The starting design is a 92-residue minibinder whose two helices lie against a largely helical virulence factor from Macrococcus.

Target sequence: MHEVCYAGSSNGGYPGIKAKEDRIQQALNDAKKAEQAFNEAYRMTKELVSFIEGSEWHGEYKESVYNMINIMASFQGDLNGAISEHVEAIDALYQSLSEYDALSITQAVRGVNV

Starting design: MAKKKKKKKKKKKEKKKIAEKKKLKKLLLKWLDKMEEGMTIIIRVLDEIIDASDDDDDDEVTKSAKKNKKKIKDKKDAQDDLKALVDEILKV

Co-folded model of the target and the binder:
């Protein structure tokens, strides 16, 4: 079991806050994985354009492929917007929970140091 | 000899076009698979946010997560239309 990524963090004294923090941190990590998948898709879009520009394709066939890529780029733009919005929301929530947890530690006298 | 050389050149050109279509189709389908992977992950993230807010199920974060979950599901359903379009345009 690999834990204690924040060495020196003594965790808050409130189990409910710690449980919510863990869930939000996991959601943030998953959102970053989603961003990585979308970034890979973006690189593939560049590869698609380069492939078509190097091809001998003409006319309606080339136009149909470009239209399909434009539809995919629009999808990618919409998804990037949606994921960025949620990453910001999750990060803000995590920062609020972390500040609350730090305040609770400061006010509380702890009997055990970690 | 000219007929044989012209026929061989035409056949080679046709094979190159087929290979280019297959490469593009694989790249586009792989692109769509990566987008679907990302949408599946973000839907799971939204479900985690909704589940974590059970006690505060009427807050703005929970409402936003539910709204965006529906939005992303609609985009995921549109993926099937895009896959069909790729198959149709790049049919070999």
């Amino acid at each position: 079991m690999h834990e204690v990524c924040y060495a020196g963090s003594s965790n808050g004294g409130y189990p409910g806050i710690k449980a919510k923090e863990d869930r939000i941190q996991q959601a943030l990590n998953d959102a970053k994985k989603a961003e990585q998948a979308f970034n890979e898709a973006y690189r593939m879009t560049k590869e698609l354009v380069s492939f078509i520009e190097g091809s001998e394709w003409h006319g309606e066939y080339k136009e149909s492929v470009y239209n399909m890529i434009n539809i995919m780029a629009s999808f990618q733009g919409d998804l990037n917007g949606a994921i960025s919005e949620h990453v910001e929301a999750i990060d803000a929530l995590y920062q609020s929970l972390s500040e609350y947890d730090a305040l609770s530690i400061t006010q509380a006298v702890r009997g055990v140091n970690v | 000899m000219a007929k044989k050389k012209k026929k061989k050149k035409k056949k080679k050109k046709e094979k190159k076009k087929i290979a280019e279509k297959k490469k593009l189709k694989k790249l586009l389908l792989k692109w769509l698979d990566k987008m679907e992977e990302g949408m599946t992950i973000i839907i799971r993230v939204l479900d985690e946010i909704i589940d974590a807010s059970d006690d505060d199920d009427d807050d703005e974060v929970t409402k936003s997560a539910k709204k965006n979950k529906k939005k992303i599901k609609d985009k995921k359903d549109a993926q099937d239309d895009l896959k069909a379009l790729v198959d149709e345009i790049l049919k070999v």

Binder helix 1 makes most of the contacts, running from target Phe51 and Trp57, past Met44 and Ala41, to Ala27 and His86. Helix 2 lies along target Met68, Phe75 and Asp78. All structures and outcomes described here come from computational prediction, and none from experiment. Each step makes one or more substitutions in the parent, the best binder up to that point.

The first step is Val45Ala, in helix 1, where the valine packs against target Ala27, Asp30 and Ala31. The bottom line is improved predicted binding, and this variant becomes the parent. Alanine keeps the Ala27 and Asp30 contacts, while binder Ile42 now reaches target Ala31 and binder Ile49 reaches target Ala27. Removing a branched side chain probably lets the helix settle against these small residues, and alanine also favors helix formation.

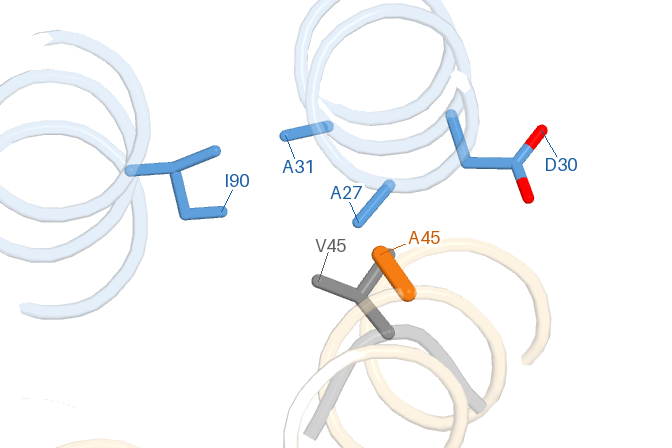
Val45Ala near target Ala27, Asp30 and Ala31, with the old side chain in gray, the new one in orange and target residues in blue. In every panel, a dashed line is a polar contact in that particular model; the description keeps to bonds found in a majority of the models.

Glu20Gln replaces a glutamate that lies against target Phe51 and Trp57 and hydrogen-bonds to the latter. The substitution is neutral with respect to predicted affinity and is not kept. Glutamine retains both aromatic contacts, adds target Ser55 and moves its hydrogen bond to the backbone of target Glu56. One hydrogen bond apparently compensates for the other.

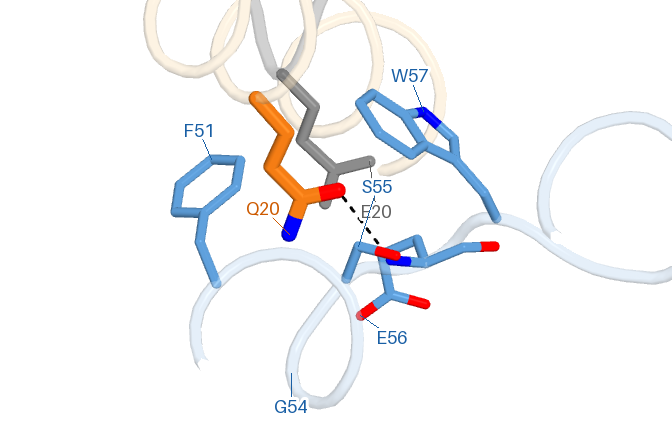
Glu20Gln with target Phe51, Ser55, Glu56 and Trp57.

Gly38Phe adds a ring where helix 1 only grazes target Ala34, Ala37 and Phe38. Compared with the parent, it is predicted to reduce affinity. The phenylalanine contacts those residues plus target Leu79 and Ile83, but binder Met39 loses its packing on target Phe38 and Leu79. The ring seems to displace a neighbor at a point where the helices need to approach closely.

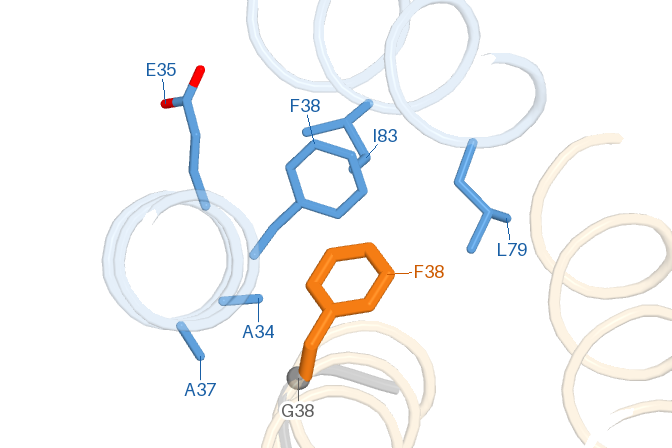
Gly38Phe among target Ala34, Ala37, Phe38, Leu79 and Ile83.

Arg44Glu reverses the charge of a residue that forms a salt bridge with target Asp30. In this binder, the change reduces modelled binding. Glutamate finds no stable partner, and probably replaces an attraction to Asp30 with repulsion.

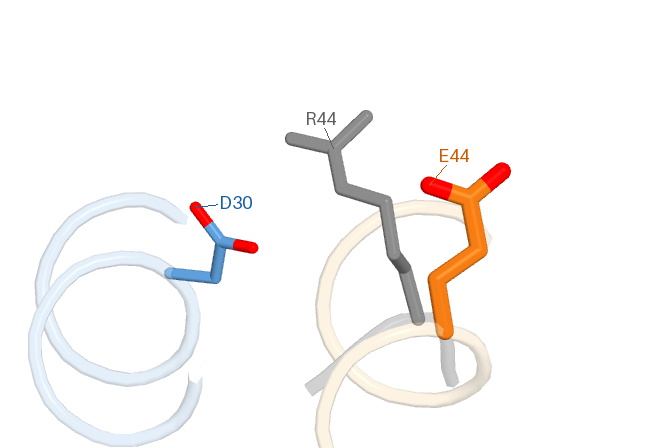
Arg44Glu beside target Asp30.

Lys34Tyr alters a lysine that rests on target Ala37, Glu40 and Ala41 and pairs its charge with Glu40. The upshot is poorer predicted binding. Tyrosine packs on target Glu40, Ala41 and Met44 but cannot form the salt bridge. A flexible, positive side chain appears to suit this acidic edge better than a ring.

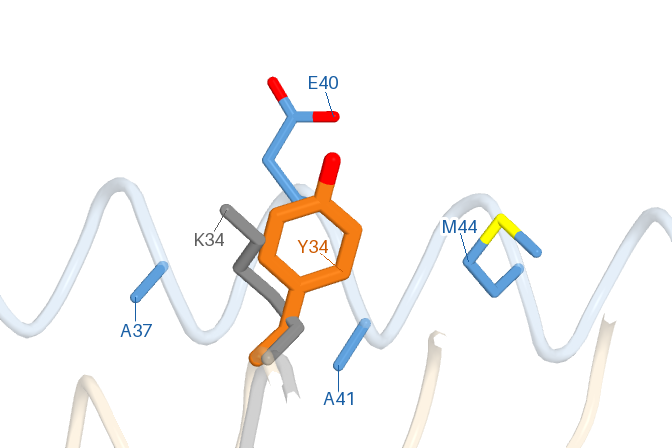
Lys34Tyr with target Ala37, Glu40, Ala41 and Met44.

Glu20Gln + Trp31Met revisits the glutamate beside target Phe51 and Trp57 and also changes the middle of helix 1. There the tryptophan packs on target Ala41, Met44, Met72 and Gln76, with hydrogen bonds to Thr45 and the Ala41 backbone. The double substitution enhances predicted affinity and becomes the parent.

Met31 gives up those hydrogen bonds but sits among target Ala41, Met44, Leu48 and Met72. Gln20 again bonds to the target Glu56 backbone, and binder Lys17 gains contacts with target Glu56 and Trp57. Because Glu20Gln alone is neutral, Trp31Met probably supplies the gain, although the two may cooperate. A flexible chain may fit this methionine-lined groove better than a rigid indole.

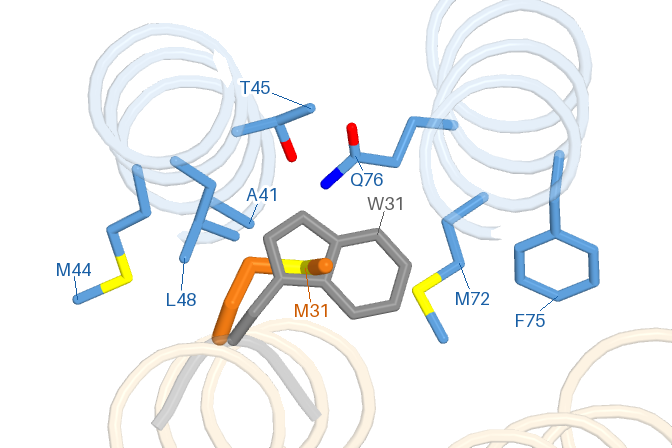
Trp31Met among target Ala41, Met44, Thr45, Leu48 and Met72.

Met31Ile + Met35Thr replaces the new methionine and another one turn along, which touches target Ala41, Phe75 and Gln76. Relative to the parent, the pair is predicted to reduce affinity sharply. The complex can no longer be modelled with confidence, so new contacts cannot be described. Both replacements branch near the backbone and have less reach, which may leave the groove unfilled, but their effects cannot be separated.

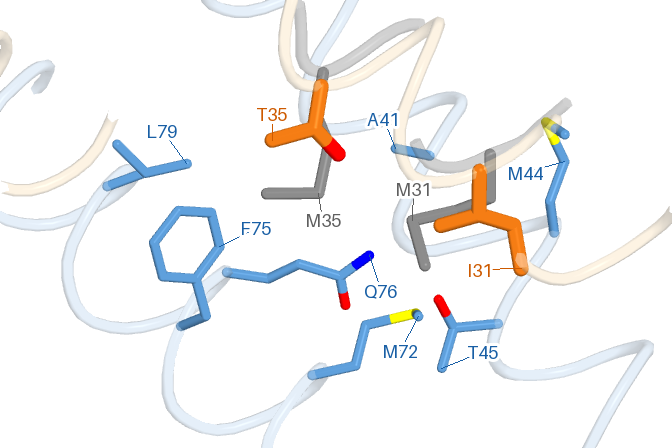
Met31Ile + Met35Thr with target Ala41, Met44, Met72, Phe75 and Gln76.

Lys21Leu changes a helix 1 lysine that leans on target Trp57. Here the substitution reduces computed binding. Leucine touches both target Trp57 and Tyr61, yet binder Lys16 and Lys17 lose contact with target Glu56, and Lys17 also leaves Trp57. The added hydrophobic packing may come at the cost of the hold on this loop.

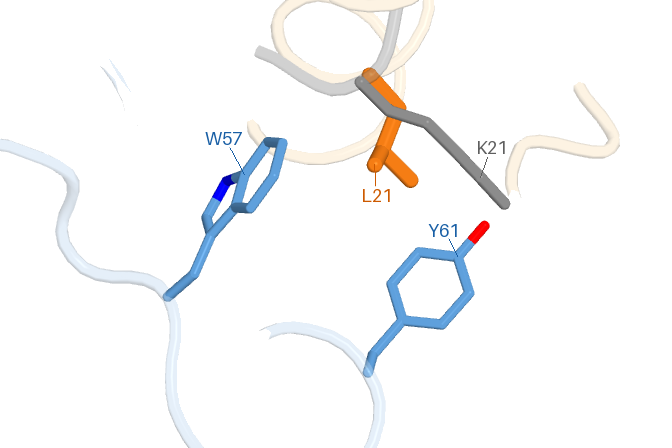
Lys21Leu beside target Trp57 and Tyr61.

Leu27Phe + Ala45Asn enlarges a leucine resting on target Leu48 and the alanine facing target Ala27 and Asp30. On balance, predicted binding is unaffected, and the parent stays. Phe27 extends to target Met44 and Glu47, while Asn45 hydrogen-bonds to target His86 and the Ala27 backbone. Binder Ile49 loses target Ala27, and binder Lys34 loses target Ala41. Gains and losses may cancel, though neither substitution is tested alone.

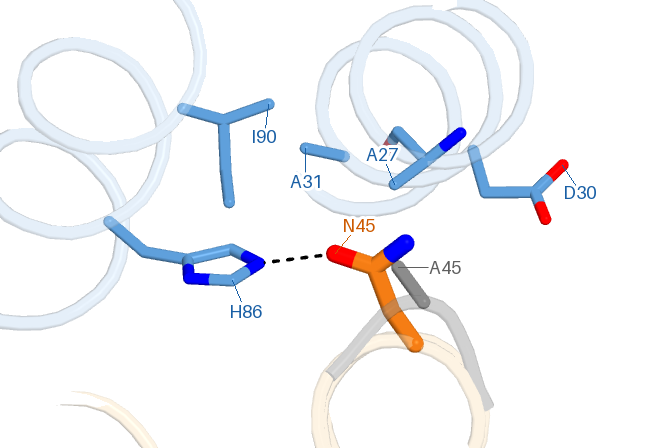
Ala45Asn with target Ala27, Asp30, Ala31 and His86.

Val61Ile lengthens a helix 2 residue that touches target Leu93. The substitution is expected to be neutral for affinity and is not retained. Isoleucine makes the same contact, so its extra carbon seems to add little.

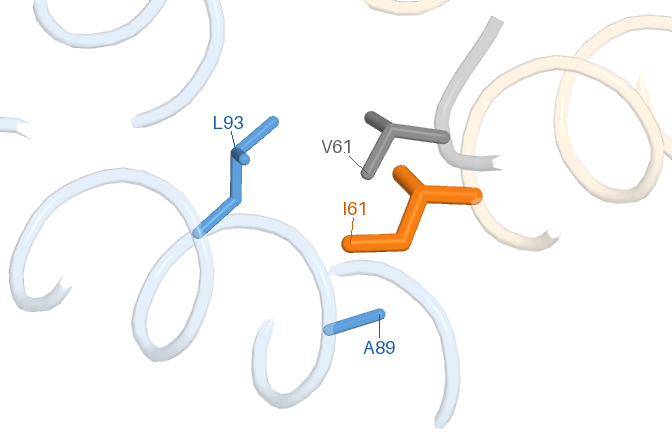
Val61Ile near target Ala89 and Leu93.

Asp51Glu extends an aspartate at the end of helix 1 that only brushes target Arg23. Compared with the parent, it is predicted to preserve affinity, and it is not adopted. Glutamate does form a salt bridge with Arg23, but an ion pair at the rim, probably exposed to water, may be worth little.

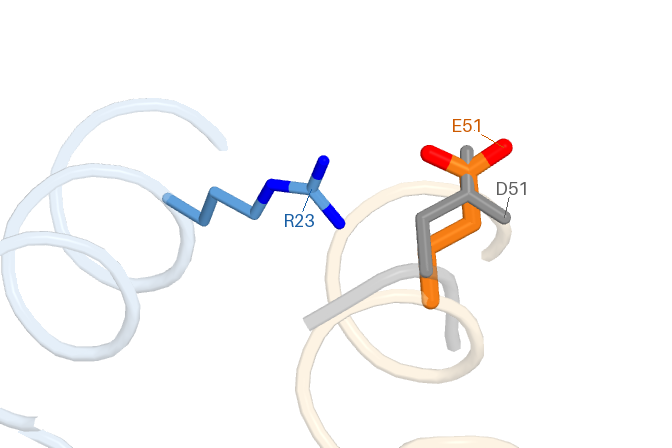
Asp51Glu beside target Arg23.

Gln20Ala + Glu48Leu removes the glutamine bonded to the target Glu56 backbone and a glutamate paired with target Arg23. In this binder, the combination reduces predicted binding. Ala20 keeps only target Phe51 and Trp57, Leu48 of the binder packs on target Gln26 and Ala27, and binder Lys17 leaves the Glu56–Trp57 loop. Either lost polar interaction, or both, could be responsible.

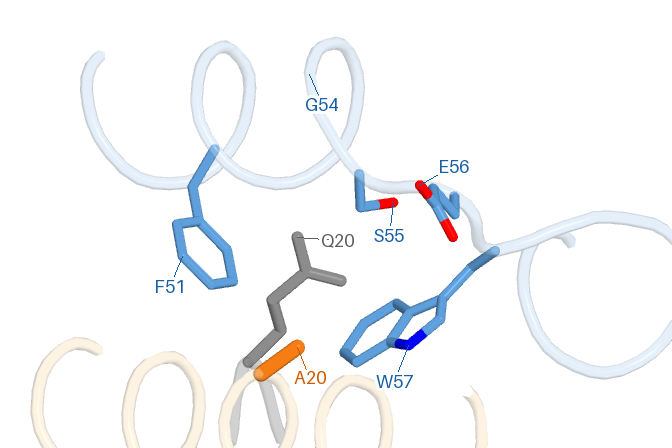
Gln20Ala with target Phe51, Ser55, Glu56 and Trp57.

Ala52Asp places a charge where alanine makes marginal contact with target Lys20 and Arg23. The net result is unchanged predicted binding, so the parent stands. Aspartate forms salt bridges with both residues, while binder Ile42 loses target Ala34 and binder Ala45 loses target Asp30. The rim interactions may be weak, or offset by the looser packing.

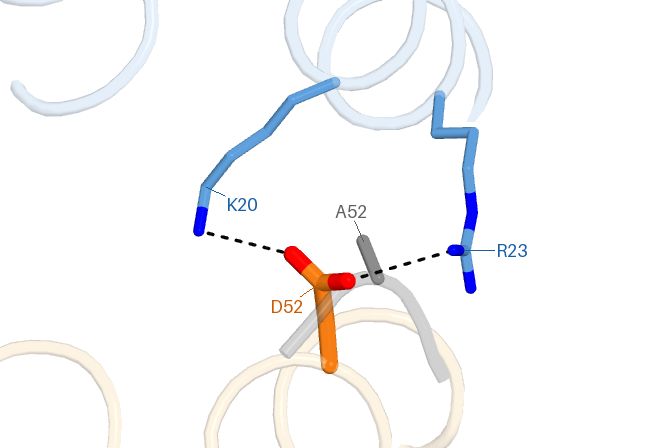
Ala52Asp beside target Lys20 and Arg23.

Lys13Arg exchanges one positive residue for another at a position that scarcely reaches target Glu56. The substitution is neutral for modelled affinity and is not carried forward. Arginine stays just as peripheral, which probably explains the lack of effect.

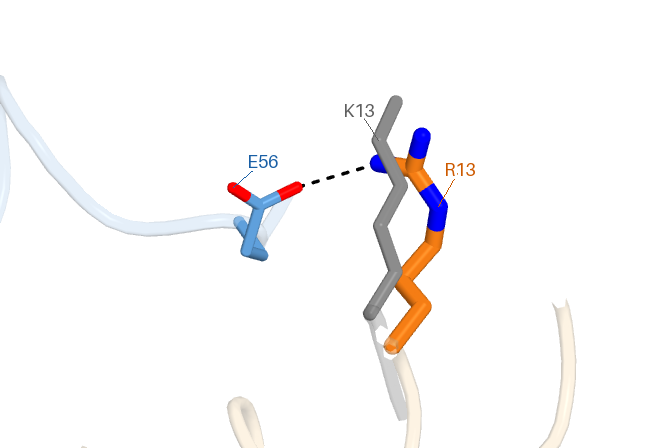
Lys13Arg near target Glu56.

Lys17Ile + Ala78Ile changes both helices. The lysine packs on target Glu56 and Trp57 and bonds to Trp57 through its backbone, whereas the alanine hardly touches target Phe75. Set against the parent, the pair is predicted to reduce affinity. Ile17 retains only the Trp57 packing, and Ile78 remains marginal. The weaker hold on the loop is a plausible cause, although a cost from Ile78 cannot be excluded.

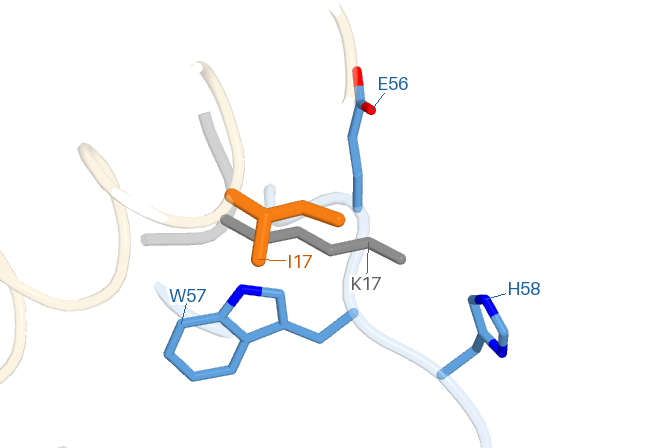
Lys17Ile with target Glu56, Trp57 and His58.

Asp51Tyr puts an aromatic ring in place of the aspartate that skims target Arg23. In this binder, it does not alter predicted binding and is not kept. Tyrosine makes no lasting target contact. Together with Asp51Glu, this suggests that the side chain here matters little.

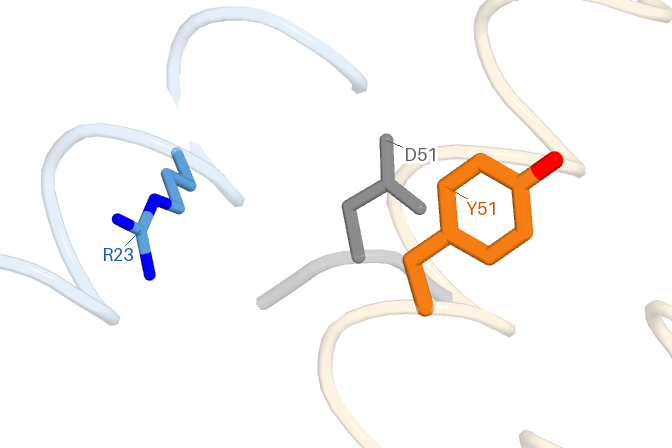
Asp51Tyr beside target Arg23.

Ile42Glu introduces a charge where isoleucine packs on target Ala31, Ala34 and Ile83. The overall result is improved predicted binding, making this variant the parent. Glutamate keeps the Ile83 contact and both packs against and hydrogen-bonds to target His86, while binder Ala45 gains target Ala31. Its unbranched stem probably preserves some packing while delivering a carboxylate to the histidine.

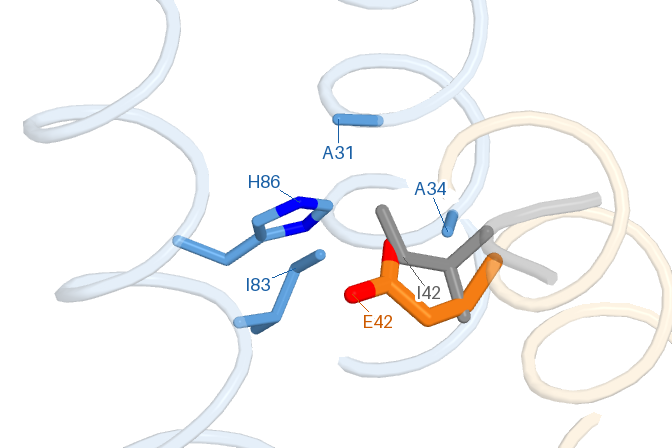
Ile42Glu among target Ala31, Ala34, Ile83 and His86.

Glu42Gln converts that carboxylate, bonded to target His86, into an amide of similar size. The substitution reduces predicted affinity, so glutamate stays. Glutamine still touches target Ile83 but loses His86 altogether, even as binder Arg44 regains a salt bridge with target Asp30. This supports the inference that the carboxylate–histidine interaction, more than side-chain shape, underlies the advantage of Glu42.

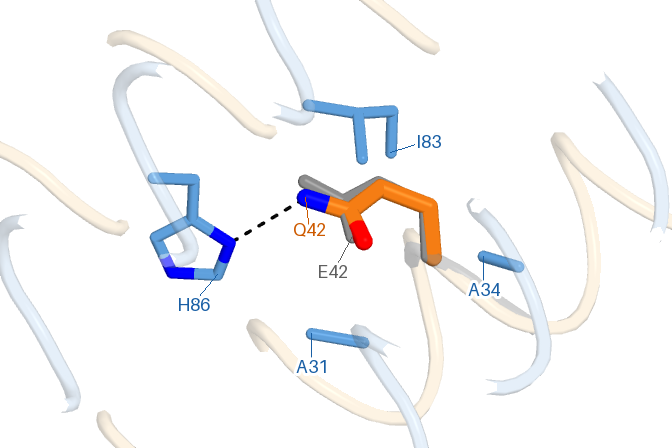
Glu42Gln among target Ala31, Ala34, Ile83 and His86.

The best design overall carries Glu20Gln + Trp31Met + Ile42Glu + Val45Ala. Its interface is modelled with confidence, and it is predicted to bind far better than the starting design.

Final design: MAKKKKKKKKKKKEKKKIAQKKKLKKLLLKMLDKMEEGMTIEIRALDEIIDASDDDDDDEVTKSAKKNKKKIKDKKDAQDDLKALVDEILKV

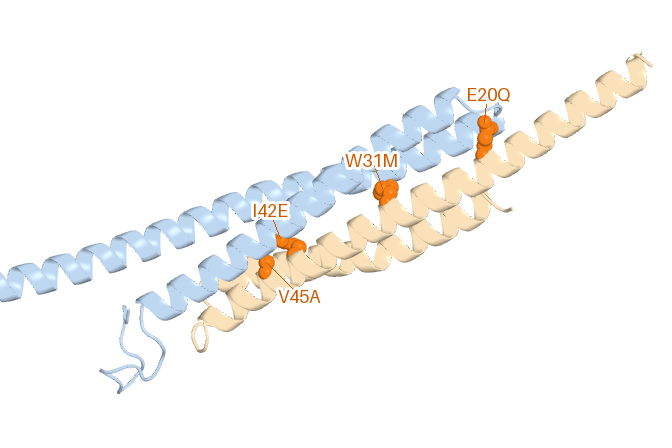
The whole final complex, with the target in pale blue, the binder in pale orange and side chains that differ from the start as orange spheres.

For this target, the predictions favor a helix that lays flexible hydrophobic side chains along the central groove. Binder Met31 and Met35 cover target Ala41, Met44, Met72 and Phe75, and replacing both with shorter, branched residues is the most damaging change tried. Binder Leu24, Leu27 and Leu28 surround target Leu48, while Leu82, Leu85, Ile89 and Leu90 of helix 2 cover target Met68, Met72 and Phe75, though these are largely untested. Where the helix crosses the target's alanines, small residues do well, with glycine preferred to phenylalanine at binder position 38 and alanine to valine at 45.

Around this core, the predictions favor specific polar partners: binder Glu42 for target His86, Lys34 near target Glu40, and Arg44 near target Asp30. At the target Glu56–Trp57 loop, they favor keeping binder Lys17 and Lys21 and a hydrogen-bonding residue at position 20. Extra salt bridges from binder positions 51 and 52 bring no predicted gain. The changes to avoid are bulk at position 38, charge reversal at 44, loss of the carboxylate at 42, and hydrophobic replacement of the interface lysines, even where the new side chain touches more of the target.